The target is a BRCA1 C Terminus (BRCT) domain-containing protein from Desulfobulbaceae: MSLTEYFANSENREMIASLLDLGLTIETVVQGNSENNPLEGAIFLFTGSLSQMSRNEAKQLVKDLGGRVVSGLSKKVTHLVAGEKAGSKLKKAAELGVTVVDESAFLRIVGRT

The starting binder is an antibody Fv, its heavy and light chains each numbered sequentially: VH: QVQLLESGAELARPGASVKLSCKASGYTFPKYAMQWVRQRPGQGLEWIGAIYPGNGETRYSQKFKGKATLTADTSSSTASMQLSSLASEDSAVYYCARAGPLFLYWGQGTSVTVSS VL: DIQMTQSPSSLSASLGGKVTITCKANQDVSNFVAWYQHKPGKGPRLLIYYANLLASGISSRFSGSGSGRDYSFSISNLEPEDAATYYCLQEYSDPWTFGGGTKLEIK

A model of the two together, with the target as the first chain:
Amino acid sequence: MSLTEYFANSENREMIASLLDLGLTIETVVQGNSENNPLEGAIFLFTGSLSQMSRNEAKQLVKDLGGRVVSGLSKKVTHLVAGEKAGSKLKKAAELGVTVVDESAFLRIVGRT
Amino acid sequence: QVQLLESGAELARPGASVKLSCKASGYTFPKYAMQWVRQRPGQGLEWIGAIYPGNGETRYSQKFKGKATLTADTSSSTASMQLSSLASEDSAVYYCARAGPLFLYWGQGTSVTVSS
Amino acid sequence: DIQMTQSPSSLSASLGGKVTITCKANQDVSNFVAWYQHKPGKGPRLLIYYANLLASGISSRFSGSGSGRDYSFSISNLEPEDAATYYCLQEYSDPWTFGGGTKLEIK
């Protein structure tokens, strides 16, 4: 049966509408661990101030993408987001080998730009 | 599940216009920029521009200013690109891609063929 | 516009081997470099962003490095599925520009 023949039948269209409702539910259940979390495994630390948004907004964007936000610098940090006046944490990040990104890189990473 | 479903293939004559659509699902459409990229036959990838649906801001490669017009309709979660004054050089596959990070989620591509 | 000179344009390598692809920008792009895998009939897949950060779900066989104008991308322990065209992208300034691509064949 072709897709065209299948959709010509009104009973099949009503069943497909029901399955789309269940399909949204089914897709959530079956695909709940898919790549809906593109920053899974990423650990962010914010330092300094951001000009385009508050720190709380930035932290929420990271969390919405499946990333984690921490309050202290360690080797586990994957992204040190350095705003203005980032200070001594930049030197420590270099010593620990932690990647430093500025605000514009952060915005690209979270899909704002 | 993030999905980007692009409109079907287009066959056009030189000088015509076409409008390509990209229907997004599985995420909050206004929160992430939508990028447009093309690939001409036998060529690499070219960035066309981007739109942020949350406020309608657009950016264009200078090459595509006047050629491409990007819009977004938040009520239908659809980004669109109109290509004007088509020429044979505009024959390509056109992709939409959601940012976050960069070009992470891509549509399947829309083929545009301009035949004289 | 920033030019990304990607080399080589094509490459043939053996299973289990390692390859390295380079991109040189005509100006400093400050680590705003990403690497993509593109197979026919599919959209490109993000592998590396911000020069050296591995995208979620991507094997650690893929790696990136570099700074300033000079960037490298490597694949170790080559598998048959790695046959594809690879692109670098600079996203430092508009227009964002891709390298010319590298077609990788696995022999």

All structures and outcomes here come from computation, and none has been measured in an experiment.

Would heavy Y52I, N55K and R59L with light S56P be expected to raise or lower binding relative to the starting design?

Lower it sharply, the prediction says. At the start, heavy Tyr52 lies against target Arg112, which heavy Asn55 grazes. Heavy Arg59 hydrogen-bonds to the backbone of target Thr113, and light Ser56 rests on target Pro38. Leucine cannot make the arginine's bond, but the variant has no reliable pose, so the cause is uncertain. The start remains the reference, the best design so far.

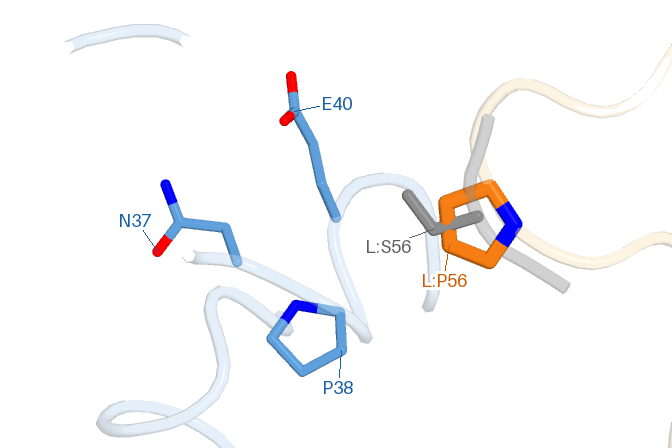
Light S56P is overlaid on the earlier pose near target Asn37, Pro38 and Glu40, with the old side chain gray, the new one orange and the target blue. Here and below, any dashes link polar atoms that lie close in one sampled model; the text counts only contacts that most of the models share.

How does binding shift, if at all, with light F32Q?

It shifts upward in the model. Light Phe32, in CDR-L1, lies against target Ser104, Ala105 and Arg108, whereas glutamine hydrogen-bonds to Arg108. A polar partner seems to suit that charged side chain better than a ring does. The mutation is kept.

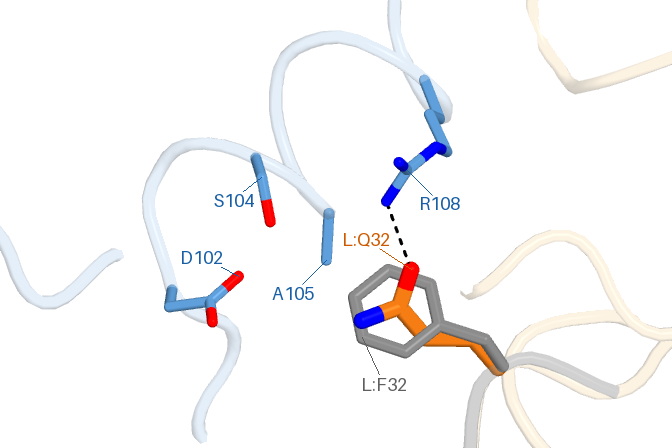
Light F32Q is shown near target Ser104, Ala105 and Arg108, with the old binder overlaid on the new pose.

Would light Q32S and W96Y help or hurt the interaction?

They are predicted to help, and both join the reference. Serine keeps the hydrogen bond to target Arg108, and tyrosine in CDR-L3 leans on that arginine as tryptophan does. Elsewhere, light Ser56 gains a bond to the backbone of target Asn37, while heavy Pro101 leaves target Ile109. Smaller side chains may fit better around the arginine, though neither mutation can be credited alone.

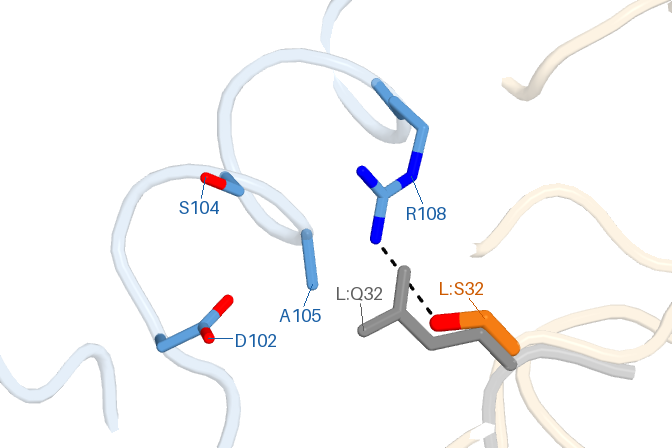
Light Q32S is shown with target Asp102, Ser104, Ala105 and Arg108.

Should I expect light Y49A and S56Y to boost binding?

No, expect a steep decline. Light Tyr49, a framework residue, hydrogen-bonds to target His79 and touches Ile109, and alanine does neither. Light Tyr56 meets target Asn33, Ser34 and Glu35 in place of the serine's Asn37 and Pro38, and the binder moves. A lost anchor, added bulk or both could be responsible. Neither mutation is kept.

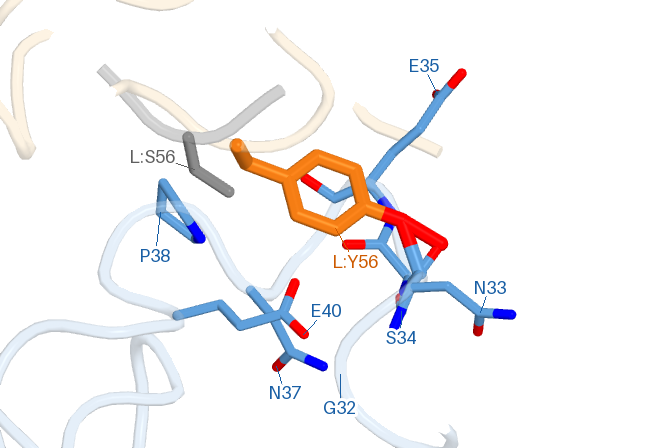
Light S56Y is shown with target Asn33, Ser34, Glu35, Asn37 and Pro38.

Does light S32D improve recognition of the target?

No, predicted recognition is about the same. The hydrogen bond to target Arg108 becomes a salt bridge, and heavy Leu102 gains a backbone bond to that residue, while light Ser56 loses its bond to target Asn37. The cost of stripping water from aspartate may offset the charge pairing. Serine stays.

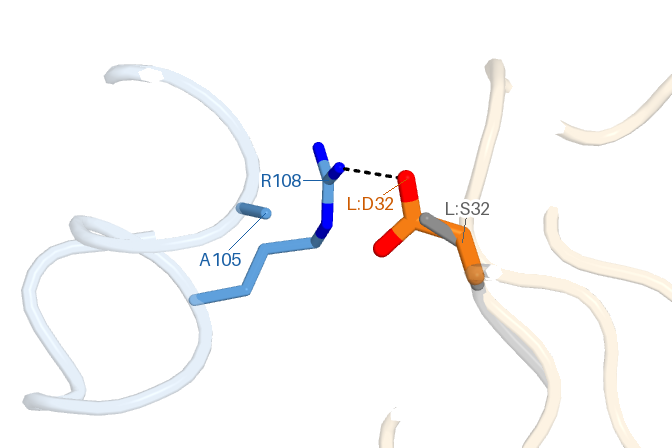
Light S32D is shown with target Ala105 and Arg108.

With heavy A33L and L102A plus light N52K and L53F, is binding tighter or looser?

It is predicted to be much tighter, and all four are carried forward. In CDR-L2, light Lys52 hydrogen-bonds to target Thr99, which asparagine only grazes. Light Phe53 covers target Thr78, His79 and Thr99, where leucine reaches just His79. Heavy Leu33 keeps the alanine's backbone bond to target Gly111 and contact with Thr113, and heavy position 102 stays peripheral. Heavy Pro101 regains target Ile109, although bonds to target Thr113 and Asn37 disappear elsewhere. The broader CDR-L2 contact is a plausible cause, but this trial does not isolate it.

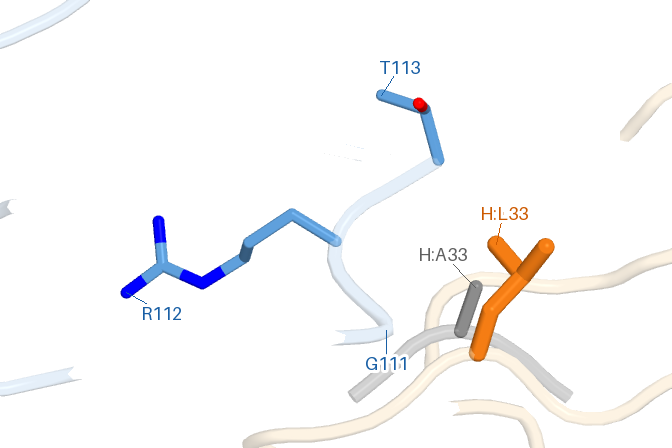
Heavy A33L is shown with target Gly111, Arg112 and Thr113.

Would heavy R98N and light F53W raise or lower binding relative to this reference?

They are expected to lower it, so both are dropped. Heavy Arg98, in CDR-H3, brushes target Pro38 and Leu65, while asparagine makes no lasting contact. Light Trp53 keeps target His79 and Thr99 but trades Thr78 for Val101. The larger ring may fit less well, or the arginine may help support its loop.

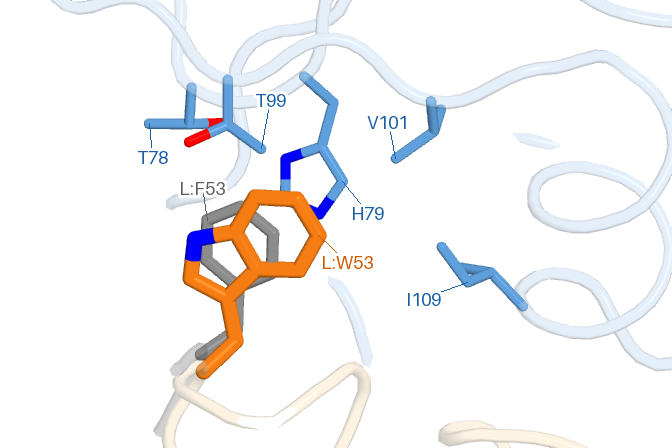
Light F53W is shown with target Thr78, His79, Thr99 and Val101.

Which way, if any, do heavy R98K and light E91R shift binding?

Downward, by prediction, and the reference stands. Heavy Lys98 only skims target Leu65. Light Arg91 keeps the glutamate's backbone bond to target Arg108 and adds packing and another bond there, while heavy Pro101 loses target Ile109. Placing a positive charge beside the target's arginine may cost more than the new contacts return.

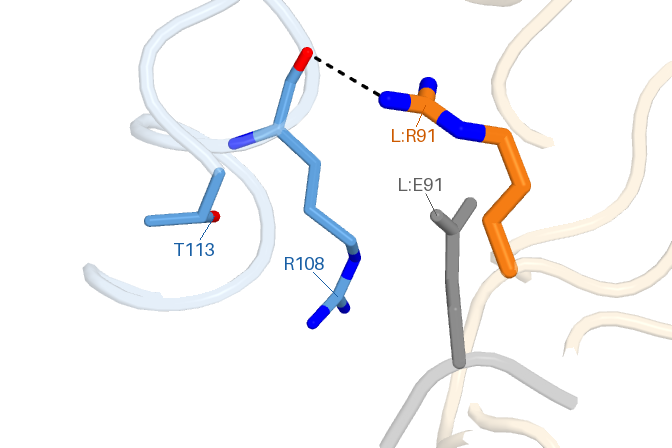
Light E91R is shown with target Arg108 and Thr113.

Would heavy G100N and light F53R help or hurt?

They are predicted to hurt badly and are discarded. Heavy Gly100, in CDR-H3, sits close to target Pro38, Leu65 and the stretch from Arg108 to Gly111, where a side chain may not fit. Arginine also replaces the ring covering target Thr78, His79 and Thr99 with a flexible, charged group. No dependable pose emerges, so the new contacts are unknown.

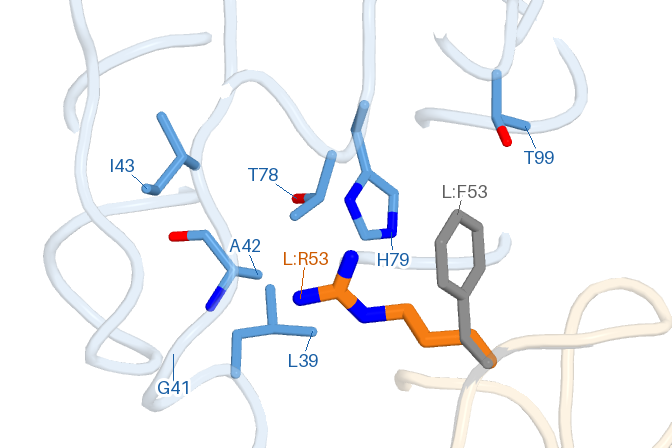
Light F53R is overlaid on the earlier pose near target Thr78, His79 and Thr99.

Should I expect a boost from heavy R98K and light S56R?

No, expect little change, which leaves the reference in place. Light Arg56 keeps the serine's contact with target Pro38, adding a salt bridge to Glu40 and a bond to the Asn36 backbone. Target Glu35 gains heavy Thr28 and Lys31 as partners but loses its bond to heavy Tyr105. Polar contacts on this loop may be worth little in competition with water. Heavy Lys98 again skims target Leu65, and its apparent tolerance here tentatively points to light E91R in the earlier pairing.

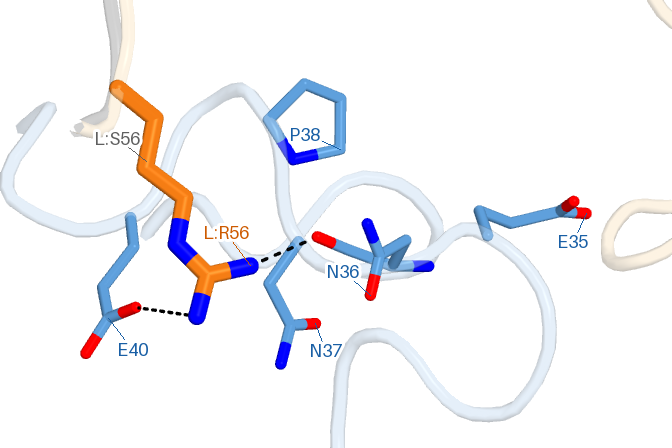
Light S56R is shown with target Asn36, Asn37, Pro38 and Glu40.

Does heavy Y52L improve recognition?

No, computed recognition hardly changes, and tyrosine stays. Heavy Tyr52, in CDR-H2, lies against target Arg112 and hydrogen-bonds to it, while leucine scarcely reaches it. That contact seems to contribute little, or a new one between heavy Ala99 and target Gly111 compensates.

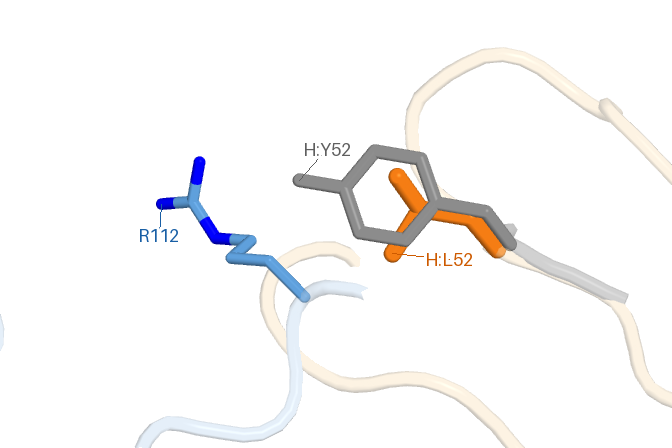
Heavy Y52L is shown with target Arg112.

Does a variant with heavy Y32K, Q35L, Y52W and G100T bind more tightly or more loosely than the reference?

Far more loosely in the model, so none is kept. Heavy Lys32 gives up most of the tyrosine's packing against target Leu65 and Gly111, and heavy Leu35 loses a faint touch on target Thr113. Heavy Trp52 meets target Gly111 and Arg112 without the tyrosine's hydrogen bond, while heavy Thr100 presses on target Leu65 and Val110. The salt bridge from heavy Lys31 to target Asp64 disappears, as does the backbone bond from heavy Leu33 to target Gly111. Crowding at the former glycine may pry this region apart, but the mutations cannot be separated.

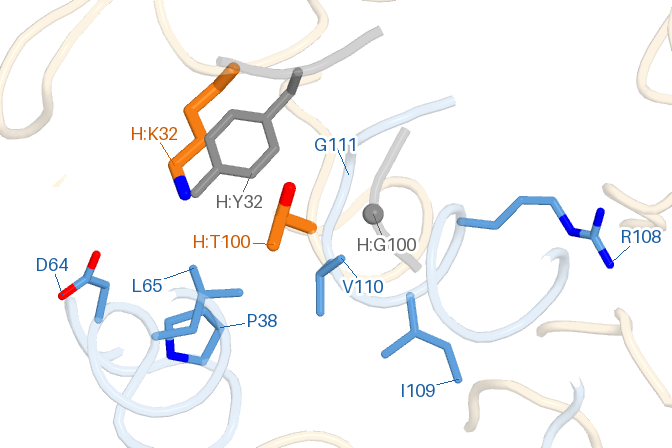
Heavy G100T and Y32K are shown with target Asp64, Leu65, Val110 and Gly111.

Would heavy Y105F be expected to raise or lower binding?

Neither, as predicted binding stays about level. Removing the hydroxyl costs a hydrogen bond to the backbone of target Glu35, but the ring settles against Asn33, Ser34 and Glu35. Packing apparently substitutes for the bond. The reference keeps tyrosine.

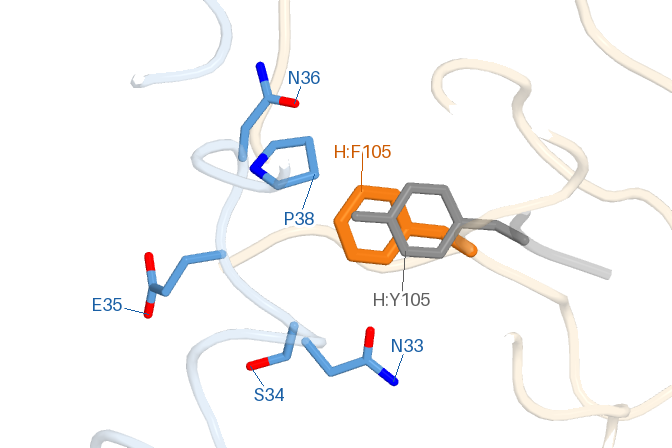
Heavy Y105F is shown with target Asn33, Ser34 and Glu35.

How does binding shift, if at all, with heavy L33N and light Y49V?

The predicted shift is downward, and both are dropped. Heavy Asn33 keeps the leucine's contacts and adds bonds to the backbone of target Gly111 and Arg112. Light Val49, however, loses target His79 and Ile109, just as alanine does. Both trials that shorten this tyrosine fare worse, suggesting that its reach matters, though neither tests it alone.

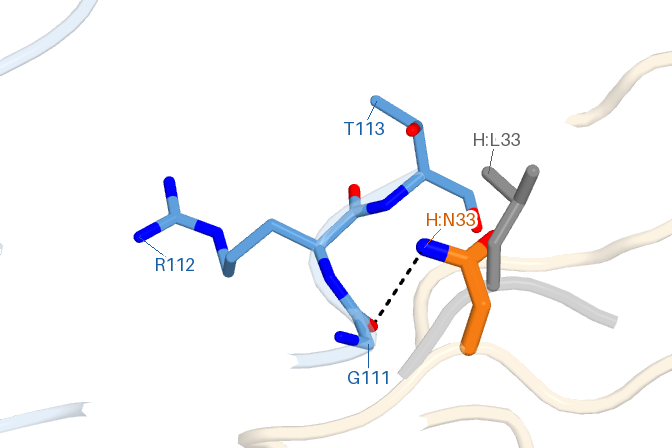
Heavy L33N is shown with target Gly111, Arg112 and Thr113.

Would light Y50S and F53T help or hurt the interaction?

Hurt, according to the prediction, so neither is adopted. Light Tyr50 spans target Thr99, Val101, Ala105 and Ile109 and bonds to the Val100 backbone, all of which serine exchanges for packing and a bond at His79. Light Thr53 retains only target His79. Light Tyr49 also loses its hydrogen bond, and heavy Lys31 its salt bridge. Small polar residues probably leave this largely nonpolar patch poorly covered.

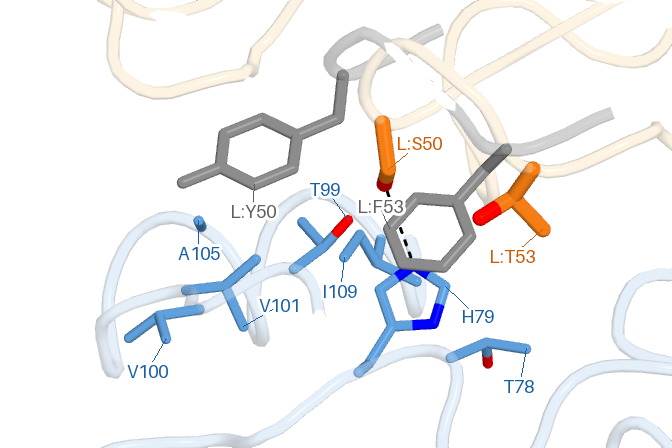
Light Y50S and F53T are shown with target His79, Thr99, Val101, Ala105 and Ile109.

The best design overall, predicted to bind far better than the start, carries heavy A33L and L102A with light F32S, N52K, L53F and W96Y: VH: QVQLLESGAELARPGASVKLSCKASGYTFPKYLMQWVRQRPGQGLEWIGAIYPGNGETRYSQKFKGKATLTADTSSSTASMQLSSLASEDSAVYYCARAGPAFLYWGQGTSVTVSS VL: DIQMTQSPSSLSASLGGKVTITCKANQDVSNSVAWYQHKPGKGPRLLIYYAKFLASGISSRFSGSGSGRDYSFSISNLEPEDAATYYCLQEYSDPYTFGGGTKLEIK

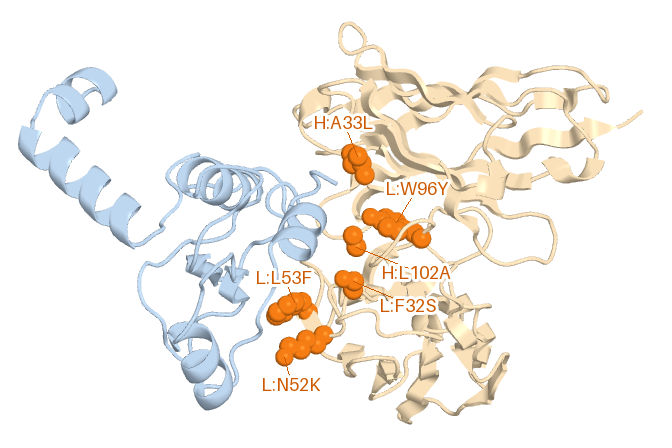
The final complex is shown with the target pale blue, the binder pale orange and the side chains that differ from the start as orange spheres.

What does this target want from a binder?

The predictions favor aromatic cover from light Tyr49, Tyr50 and Phe53 over target His79, Thr99, Val101 and Ile109, with light Lys52 bonding alongside. They favor a small polar residue, serine or aspartate, at light position 32 facing target Arg108. On the heavy chain, the favored design pairs Lys31 with target Asp64, Tyr32 with target Leu65 and the Leu33 backbone with target Gly111, while heavy Gly100 and Pro101 fit closely near target Pro38 and Ile109.

Heavy position 52 tolerates leucine and heavy position 105 phenylalanine, and extra polar contacts on the target loop from Glu35 to Glu40 bring no clear gain. With the caution that the evidence comes from combined mutations, the predictions argue against shrinking the aromatics at light positions 49 and 50, replacing light Phe53 with tryptophan, arginine or threonine, placing arginine at light position 91, or giving heavy Gly100 a side chain.